# Side-chain substitutions in a nanobody designed against NapF

The target was the ferredoxin-type protein NapF from Alteromonadales, possibly a single domain of it, and the binder was a 119-residue nanobody.

Target sequence: MVDLARRNFFKAKKLTTAPAIRLPWVLNETTFIAGCTQCGECLTSCPENIIQKGDGGFPEVNFLKGECTFCQACVESCQQPLFAERALASEINAWDLDISIKGDCLAVNDVFCQSCQECCETEAISFKYINSSVPQPQIKLSDCTNCGACVAICPQSSIELTPKKFCG

Starting nanobody: QVKLQESGGGLVQPGGSLRLSCASSVPIRRFPGMGWYRQAPGKQRELVAGITVLRKTEYADSVKGRFTISRDDAKNTVFLQMNSLTTEDTAVYYCNAERYSPRSREDYWGQGTQVTVSS

Computed backbone of the complex, before any changes:
Amino acid sequence: MVDLARRNFFKAKKLTTAPAIRLPWVLNETTFIAGCTQCGECLTSCPENIIQKGDGGFPEVNFLKGECTFCQACVESCQQPLFAERALASEINAWDLDISIKGDCLAVNDVFCQSCQECCETEAISFKYINSSVPQPQIKLSDCTNCGACVAICPQSSIELTPKKFCG
Amino acid sequence: QVKLQESGGGLVQPGGSLRLSCASSVPIRRFPGMGWYRQAPGKQRELVAGITVLRKTEYADSVKGRFTISRDDAKNTVFLQMNSLTTEDTAVYYCNAERYSPRSREDYWGQGTQVTVSS
């Protein structure tokens, strides 16, 4: 009974189709899972309160709760060697996530909205007239920091940040 | 726009004390580190003291034991308590806050406050 319940728990991950978004500047998923002690220090340290317990008790980020300000409190709080060197933080991306705009976006449906452009500090999001009288969102991926500000602010929750496929 | 405003500088005799303050227009918990730098005439700007978001501190060797950096997150202010001042401490003192973003690092600087230690 106990073994079956434990095996079912590890096997029954079919309900989650998207991989977890880990903390900023984590080296990789394998290192994170192998080394994380699940101590919870990163959760309590995050001033934006975007870190939560995920599957198996491992920390994950939920950008629906807010944005990352790249303050590095979670990195500093961790006693395990899970992160890129702090001196390199400005030279490498905190995350490598795909960003997409879903079809229920107000602007895609010809309703004026530019909230995501207004919150984007790197100006990665712009709006252009394309084939509509309402400006349409465009994302310059090379300028996106994956901070999640646009995810939290979108009135339709139409913006997603998702991990790239893991099978590489 | 992030603005940092220093105060508390002035003229002091050797052996005296001063307390510098740096008020931020935004919450200081957003910065991984804040600190104080100083620049004497004809010298490069140098780190005096730093403090992290989790309150870990560092000091230049020349000020250890005499200077104390602290932060008050509720007041969005960083402090530098300077004791046992010598003429070698005479400089313009600048508040700094670092904001790290991937491929975009921004340093925010105050306008500076003059500290003069004169015998």

Residues are numbered sequentially along each chain, not by an antibody scheme. All structures and binding changes were computed, and none was measured in the laboratory.

In CDR1 of the starting nanobody, Arg29 lay against NapF Pro47 and formed a salt bridge with Glu48, while Pro32 rested on NapF Cys71 and Gln72. CDR2 residues Thr52, Val53 and Leu54 covered the target helix bearing Ala73, Glu76 and Ser77. In CDR3, Arg99 paired with NapF Glu121, Pro102 sat among target loop residues, and Arg103 and Arg105 met NapF Ser90.

Each round altered the working design, meaning the best sequence so far, and was compared with it.

## Round 1: S101F

Ser101 in CDR3, which only grazed NapF Ala89 and Ser90, became phenylalanine. Predicted binding improved, and S101F entered the working design. The ring packed against NapF Glu121, probably supplying buried surface that the small serine could not.

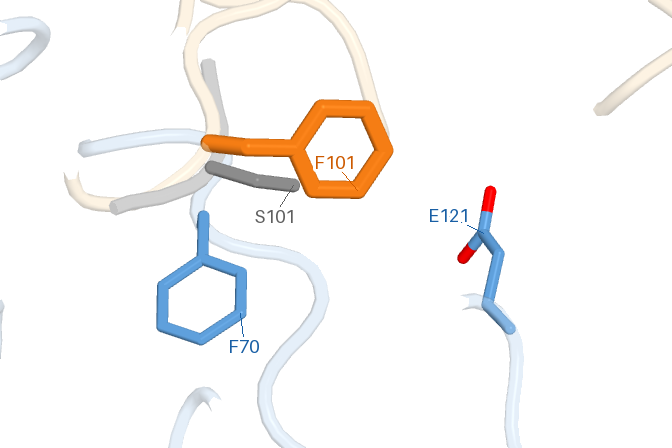
S101F near NapF Phe70 and Glu121, with the old side chain in gray, the new one in orange and target residues in blue. These views use one predicted model apiece and draw its polar contacts as dashes; a bond that most other predictions lack is treated as absent in the text.

## Round 2: P102L

Leucine replaced CDR3 Pro102, which nestled against NapF Trp25, Phe70, Asn93, Ala94 and Thr145. The variant scored below the working design and was dropped. Leucine reached only NapF Asp143 and Thr145. Binder residues Tyr100 and Phe101 gained packing, but Arg103 lost a backbone hydrogen bond to NapF Ile92. Proline's compact, rigid ring probably both fitted the site and shaped the loop.

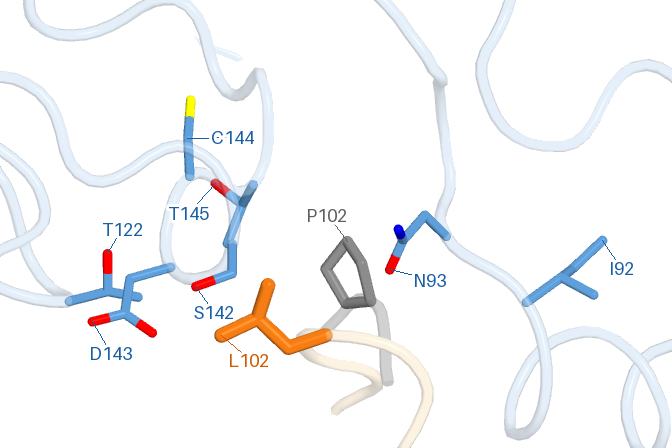
P102L with NapF Ile92, Asn93, Asp143 and Thr145.

## Round 3: R29Y+V53F

Aromatic residues replaced Arg29, which touched NapF Pro47 and Glu48, and Val53, which touched NapF Ala73. The pair underperformed badly in silico and was discarded. Tyr29 kept the packing but exchanged the salt bridge for a hydrogen bond, Phe53 still met Ala73, and binder Arg103 gained a hydrogen bond to NapF Asn93. These contacts do not explain so large a decline, and neither substitution can be singled out.

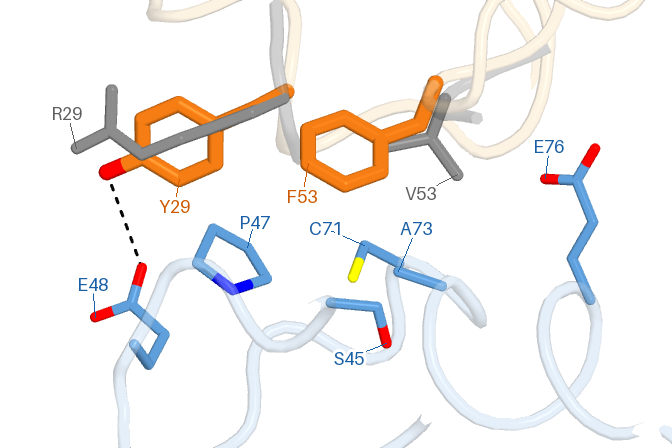
R29Y+V53F with NapF Pro47, Glu48 and Ala73.

## Round 4: R99S

Arg99, the CDR3 salt-bridge partner of NapF Glu121, was changed to serine. Predicted binding fell sharply, so arginine stayed. The variant could not be placed reliably on the target, suggesting that the charge pair helped fix the nanobody's orientation.

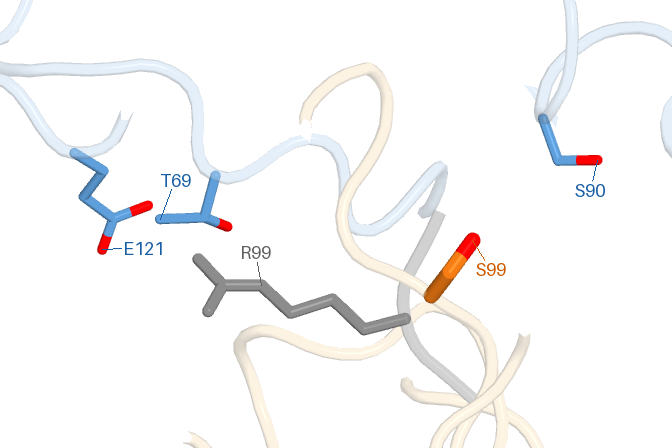
R99S with NapF Thr69, Ser90 and Glu121.

## Round 5: L54K

Lysine was substituted for Leu54, which lay on NapF Glu76 and Ser77. This scored far below the working design and was not kept. Lys54 hydrogen-bonded to NapF Ser45 and packed against Ser45, Ala73 and Glu76, but left Ser77, while binder Lys56 lost its contact with Glu76. Despite the nearby acid, leucine's fit apparently mattered more than an added positive charge.

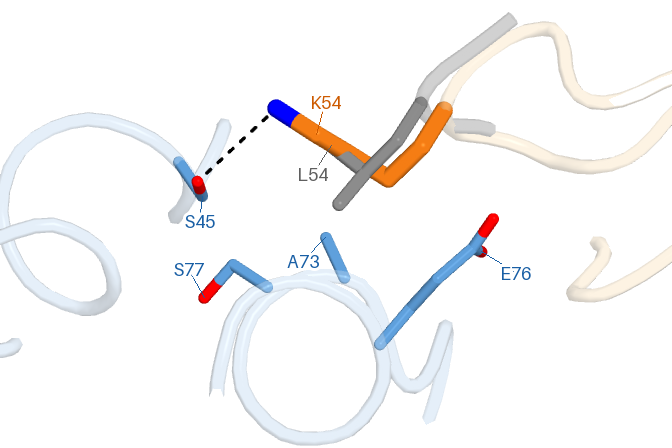
L54K with NapF Ser45, Ala73, Glu76 and Ser77.

## Round 6: R99L

Here Arg99, paired with NapF Glu121, became leucine. The variant underperformed by a wide margin in silico and was rejected. Leu99 found no stable partner, and binder Phe101 came away from Glu121. Arg30 of CDR1 took over the salt bridge, but a charge supplied from another loop seemed a poor replacement.

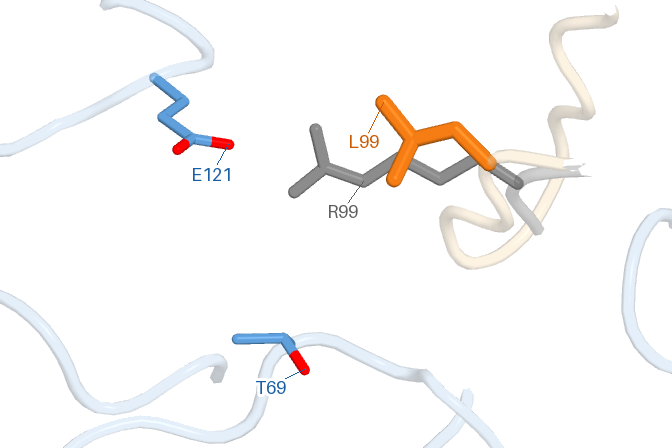
R99L with NapF Thr69 and Glu121.

## Round 7: R29S+K56R

Serine replaced Arg29, which met NapF Pro47 and Glu48, and arginine replaced CDR2 Lys56, which leaned on NapF Glu76. Together they outperformed the working design in silico, and both were carried forward.

Ser29 still touched Pro47, though the Glu48 salt bridge was gone. Arg56 kept the packing on Glu76 and added a salt bridge and a hydrogen bond to its backbone. Arginine's broad guanidinium group suits such combined interactions, but neither substitution was tested alone, so the gain belongs to the pair.

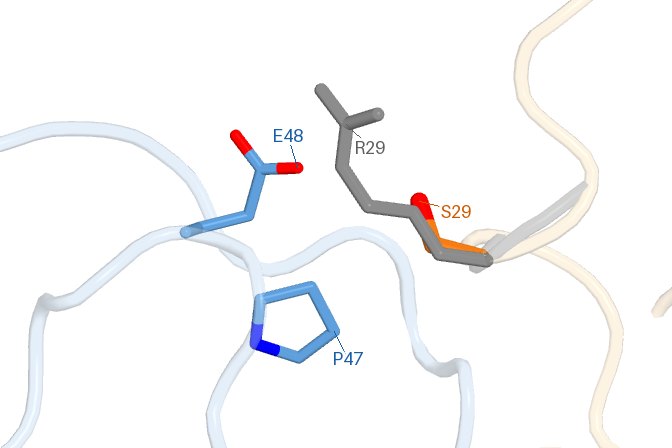
R29S with NapF Pro47 and Glu48.

## Round 8: P102L

Leucine was tried in the updated design at Pro102, still seated among NapF Trp25, Phe70, Asn93, Ala94 and Thr145. Predicted binding was reduced, and proline remained. Leucine again shifted to NapF Asp143 and Thr145, binder Arg103 again lost its backbone bond to NapF Ile92, and binder Tyr100 left NapF Ala89. The repeat supported a structural role for proline.

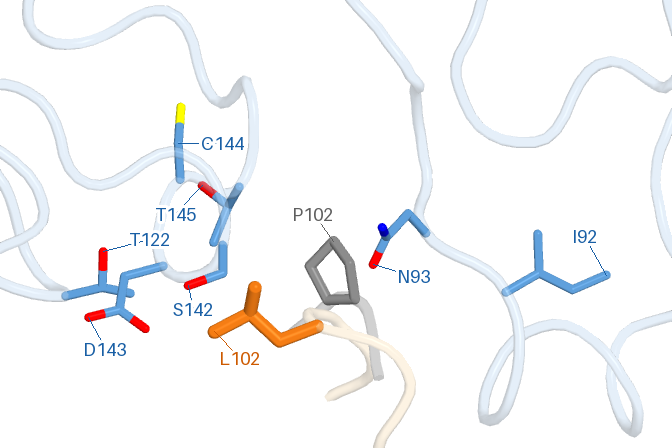
P102L with NapF Ile92, Asn93, Asp143 and Thr145.

## Round 9: L54S+S104K

Leu54, now covering NapF Ala73, Glu76 and Ser77 with a backbone hydrogen bond to Glu76, became serine. CDR3 Ser104, bonded backbone to backbone with NapF Ser90, became lysine. The combination scored far below the working design and was set aside.

Lys104 preserved the backbone bond, whereas Ser54 hydrogen-bonded to Glu76 without leucine's packing. Binder Pro32 and Arg56 also lost packing, and Tyr100 moved from NapF Ser90 to Gln72. Poorer coverage of the helix was a plausible cause, although the lysine may have contributed.

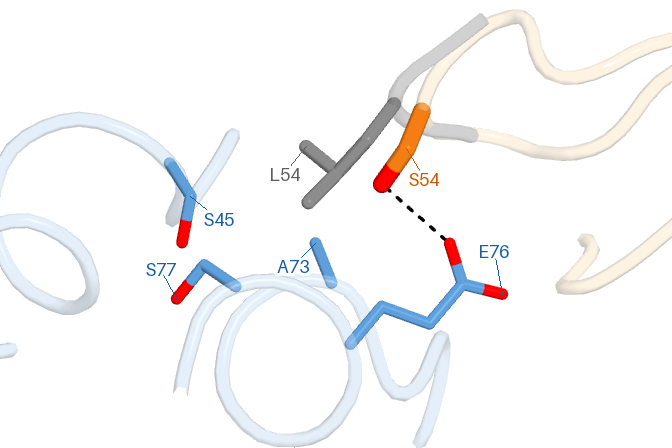
L54S with NapF Ser45, Ala73, Glu76 and Ser77.

## Round 10: L54T+F101Y

Threonine replaced Leu54 on the target's Ala73–Ser77 stretch, and tyrosine replaced Phe101 against NapF Glu121. The pair underperformed in silico, and neither was retained. Thr54 kept Ala73 and Glu76 but not Ser77, and binder Arg56 lost its bond to the Glu76 backbone. Tyr101 hydrogen-bonded to Glu121 instead of packing on it. Either change may have cost useful packing.

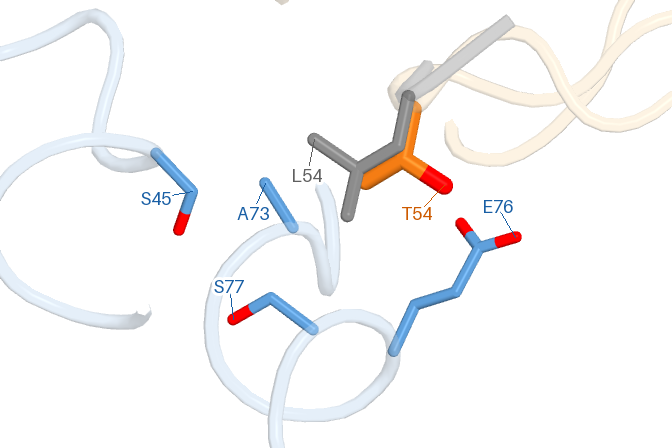
L54T with NapF Ser45, Ala73, Glu76 and Ser77.

## Round 11: R99Y

Tyrosine took the place of Arg99 opposite NapF Glu121. Predicted binding was greatly reduced, leaving the working design as it was. Tyr99 did hydrogen-bond to Glu121, so reaching the carboxylate was apparently insufficient without a positive charge.

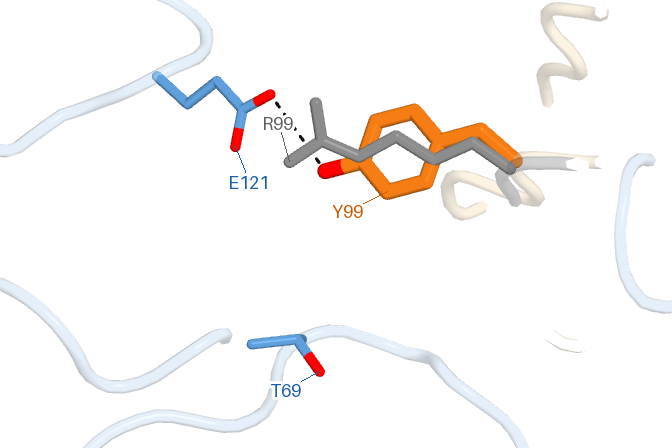
R99Y with NapF Thr69 and Glu121.

## Round 12: R105Q

Arg105 in CDR3, in only marginal contact with NapF Ser90, became glutamine. The variant scored below the working design and was dropped. Glutamine brushed Ser90 just as lightly, so direct contacts offered no explanation. Longer-range attraction between arginine and the acidic target was one possibility.

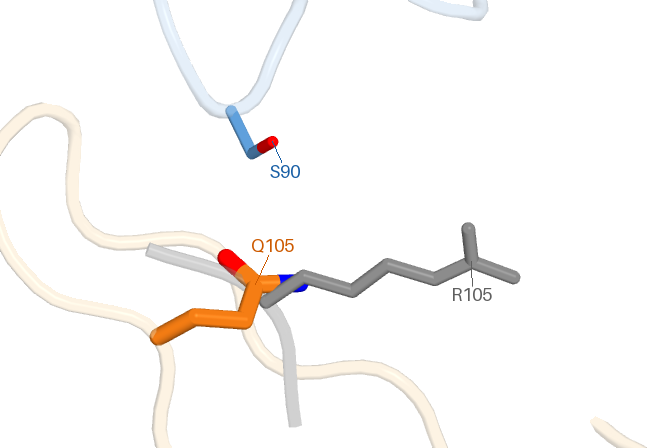
R105Q with NapF Ser90.

## Round 13: Y100I

Isoleucine replaced CDR3 Tyr100, which packed on NapF Ala89 and Ser90. This design scored above its parent and became the working design. Ile100 kept those contacts and also met NapF Trp25. The smaller, branched hydrocarbon probably fitted against the indole ring more readily than tyrosine did.

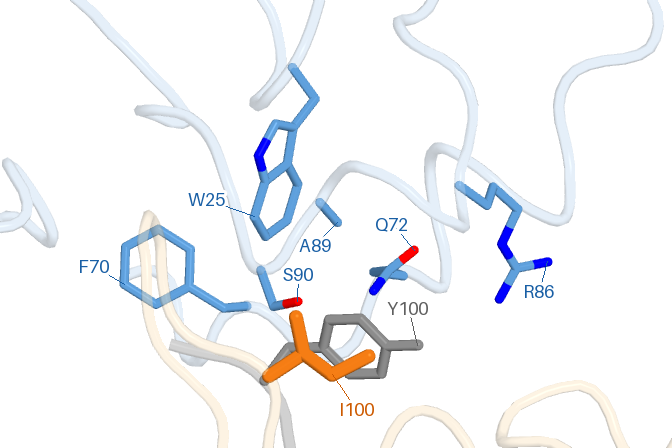
Y100I with NapF Trp25, Ala89 and Ser90.

## Round 14: L54F

Leu54, packed on NapF Ala73, Glu76 and Ser77, was enlarged to phenylalanine. A steep drop in predicted binding followed, and leucine was kept. The ring touched NapF Ser45, Glu76 and Ser77, but the Ala73 contact and the backbone bond to Glu76 disappeared. Binder Ile100 also lost NapF Trp25. Hydrophobicity alone seemed insufficient, and the extra bulk may have displaced the nanobody.

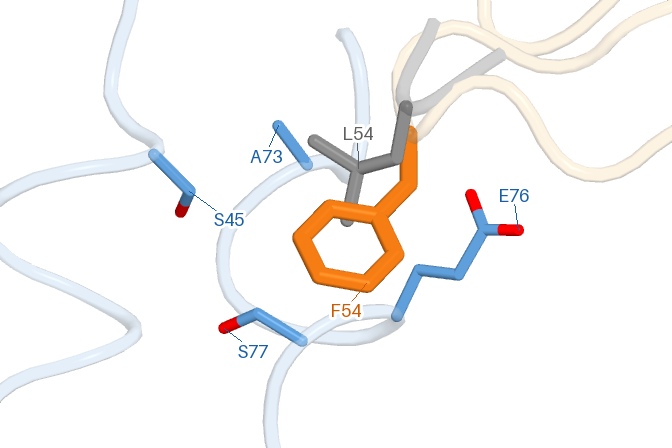
L54F with NapF Ser45, Ala73, Glu76 and Ser77.

## Round 15: T52Y+L54I

Thr52, which packed against and hydrogen-bonded to NapF Glu76, became tyrosine, while Leu54 on the same target helix became isoleucine. The variant underperformed in silico and was not adopted. Tyr52 left Glu76 and merely skimmed NapF Arg86. Ile54 kept Ala73 and Glu76 but lost Ser77 and the backbone bond. Both loosened the modelled hold on the helix, so either could have been responsible.

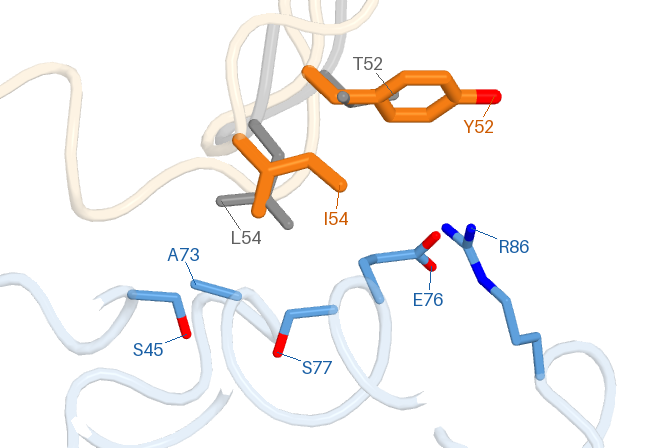
T52Y+L54I with NapF Ala73, Glu76, Ser77 and Arg86.

## Round 16: S104N

Asparagine replaced Ser104, whose backbone bonded to that of NapF Ser90. Predicted binding was essentially unchanged, and serine stayed. The bond persisted, as it had with lysine, consistent with a contact that depends little on the side chain.

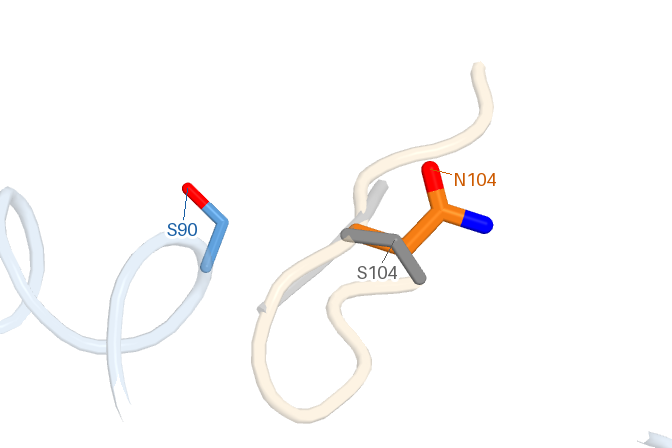
S104N with NapF Ser90.

## Round 17: R99D+S104I

Aspartate replaced Arg99, the partner of NapF Glu121, and isoleucine replaced Ser104 beside NapF Ser90. The pair scored far below the working design and was discarded. No dependable binding arrangement emerged. Repulsion between Asp99 and Glu121 would fit the earlier results at position 99, although the effect of Ile104 was not isolated.

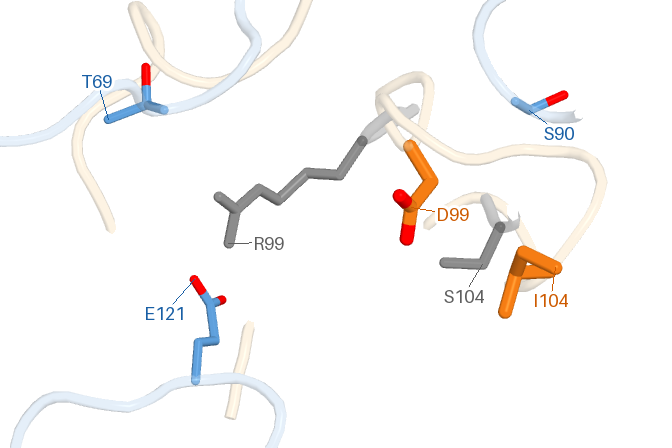
R99D+S104I laid onto the earlier design's pose, with NapF Thr69, Ser90 and Glu121.

## The final design

The best design was that of round 13, carrying R29S+K56R+Y100I+S101F. It far outperformed the starting nanobody in silico, and its interface was predicted with confidence.

Final nanobody: QVKLQESGGGLVQPGGSLRLSCASSVPISRFPGMGWYRQAPGKQRELVAGITVLRRTEYADSVKGRFTISRDDAKNTVFLQMNSLTTEDTAVYYCNAERIFPRSREDYWGQGTQVTVSS

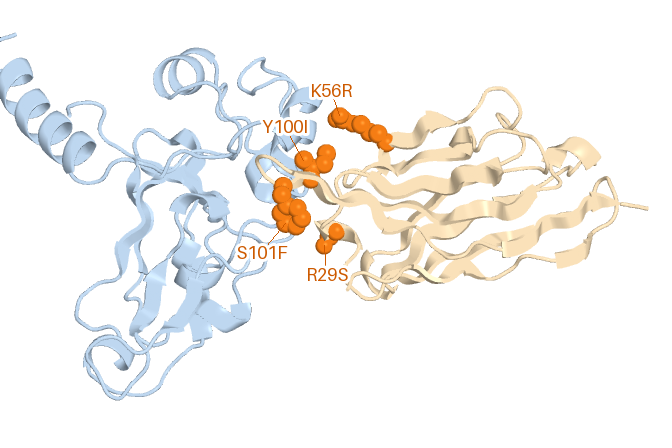
The final complex, with NapF in pale blue, the nanobody in pale orange and side chains that differ from the start as orange spheres.

## What the predictions favor against NapF

The predictions favored a binder built around the target's Glu121 and Glu76. Opposite Glu121, binder position 99 called for arginine, and small, aliphatic or aromatic neutral replacements all fared much worse. Around Glu76, the preferred CDR2 combined a hydrogen-bonding Thr52, Leu54 lying along the helix, and Arg56, which arrived together with Ser29. Every variant that altered Leu54 scored lower, though only lysine and phenylalanine were tested alone.

In CDR3, the models preferred shape-matched nonpolar side chains: isoleucine at 100 against NapF Trp25, phenylalanine at 101 against NapF Glu121, and proline at 102 among the target loops. Binder residues 103 and 104 bonded to the target's Ser90–Ile92 stretch largely through their backbones, with asparagine tolerated at 104, and arginine was preferred to glutamine at 105. The salt bridge to NapF Glu48 could be given up. The changes to avoid were removing the charge at 99, altering the size or shape of Leu54, replacing Pro102 with leucine, and trading close packing for a new hydrogen bond.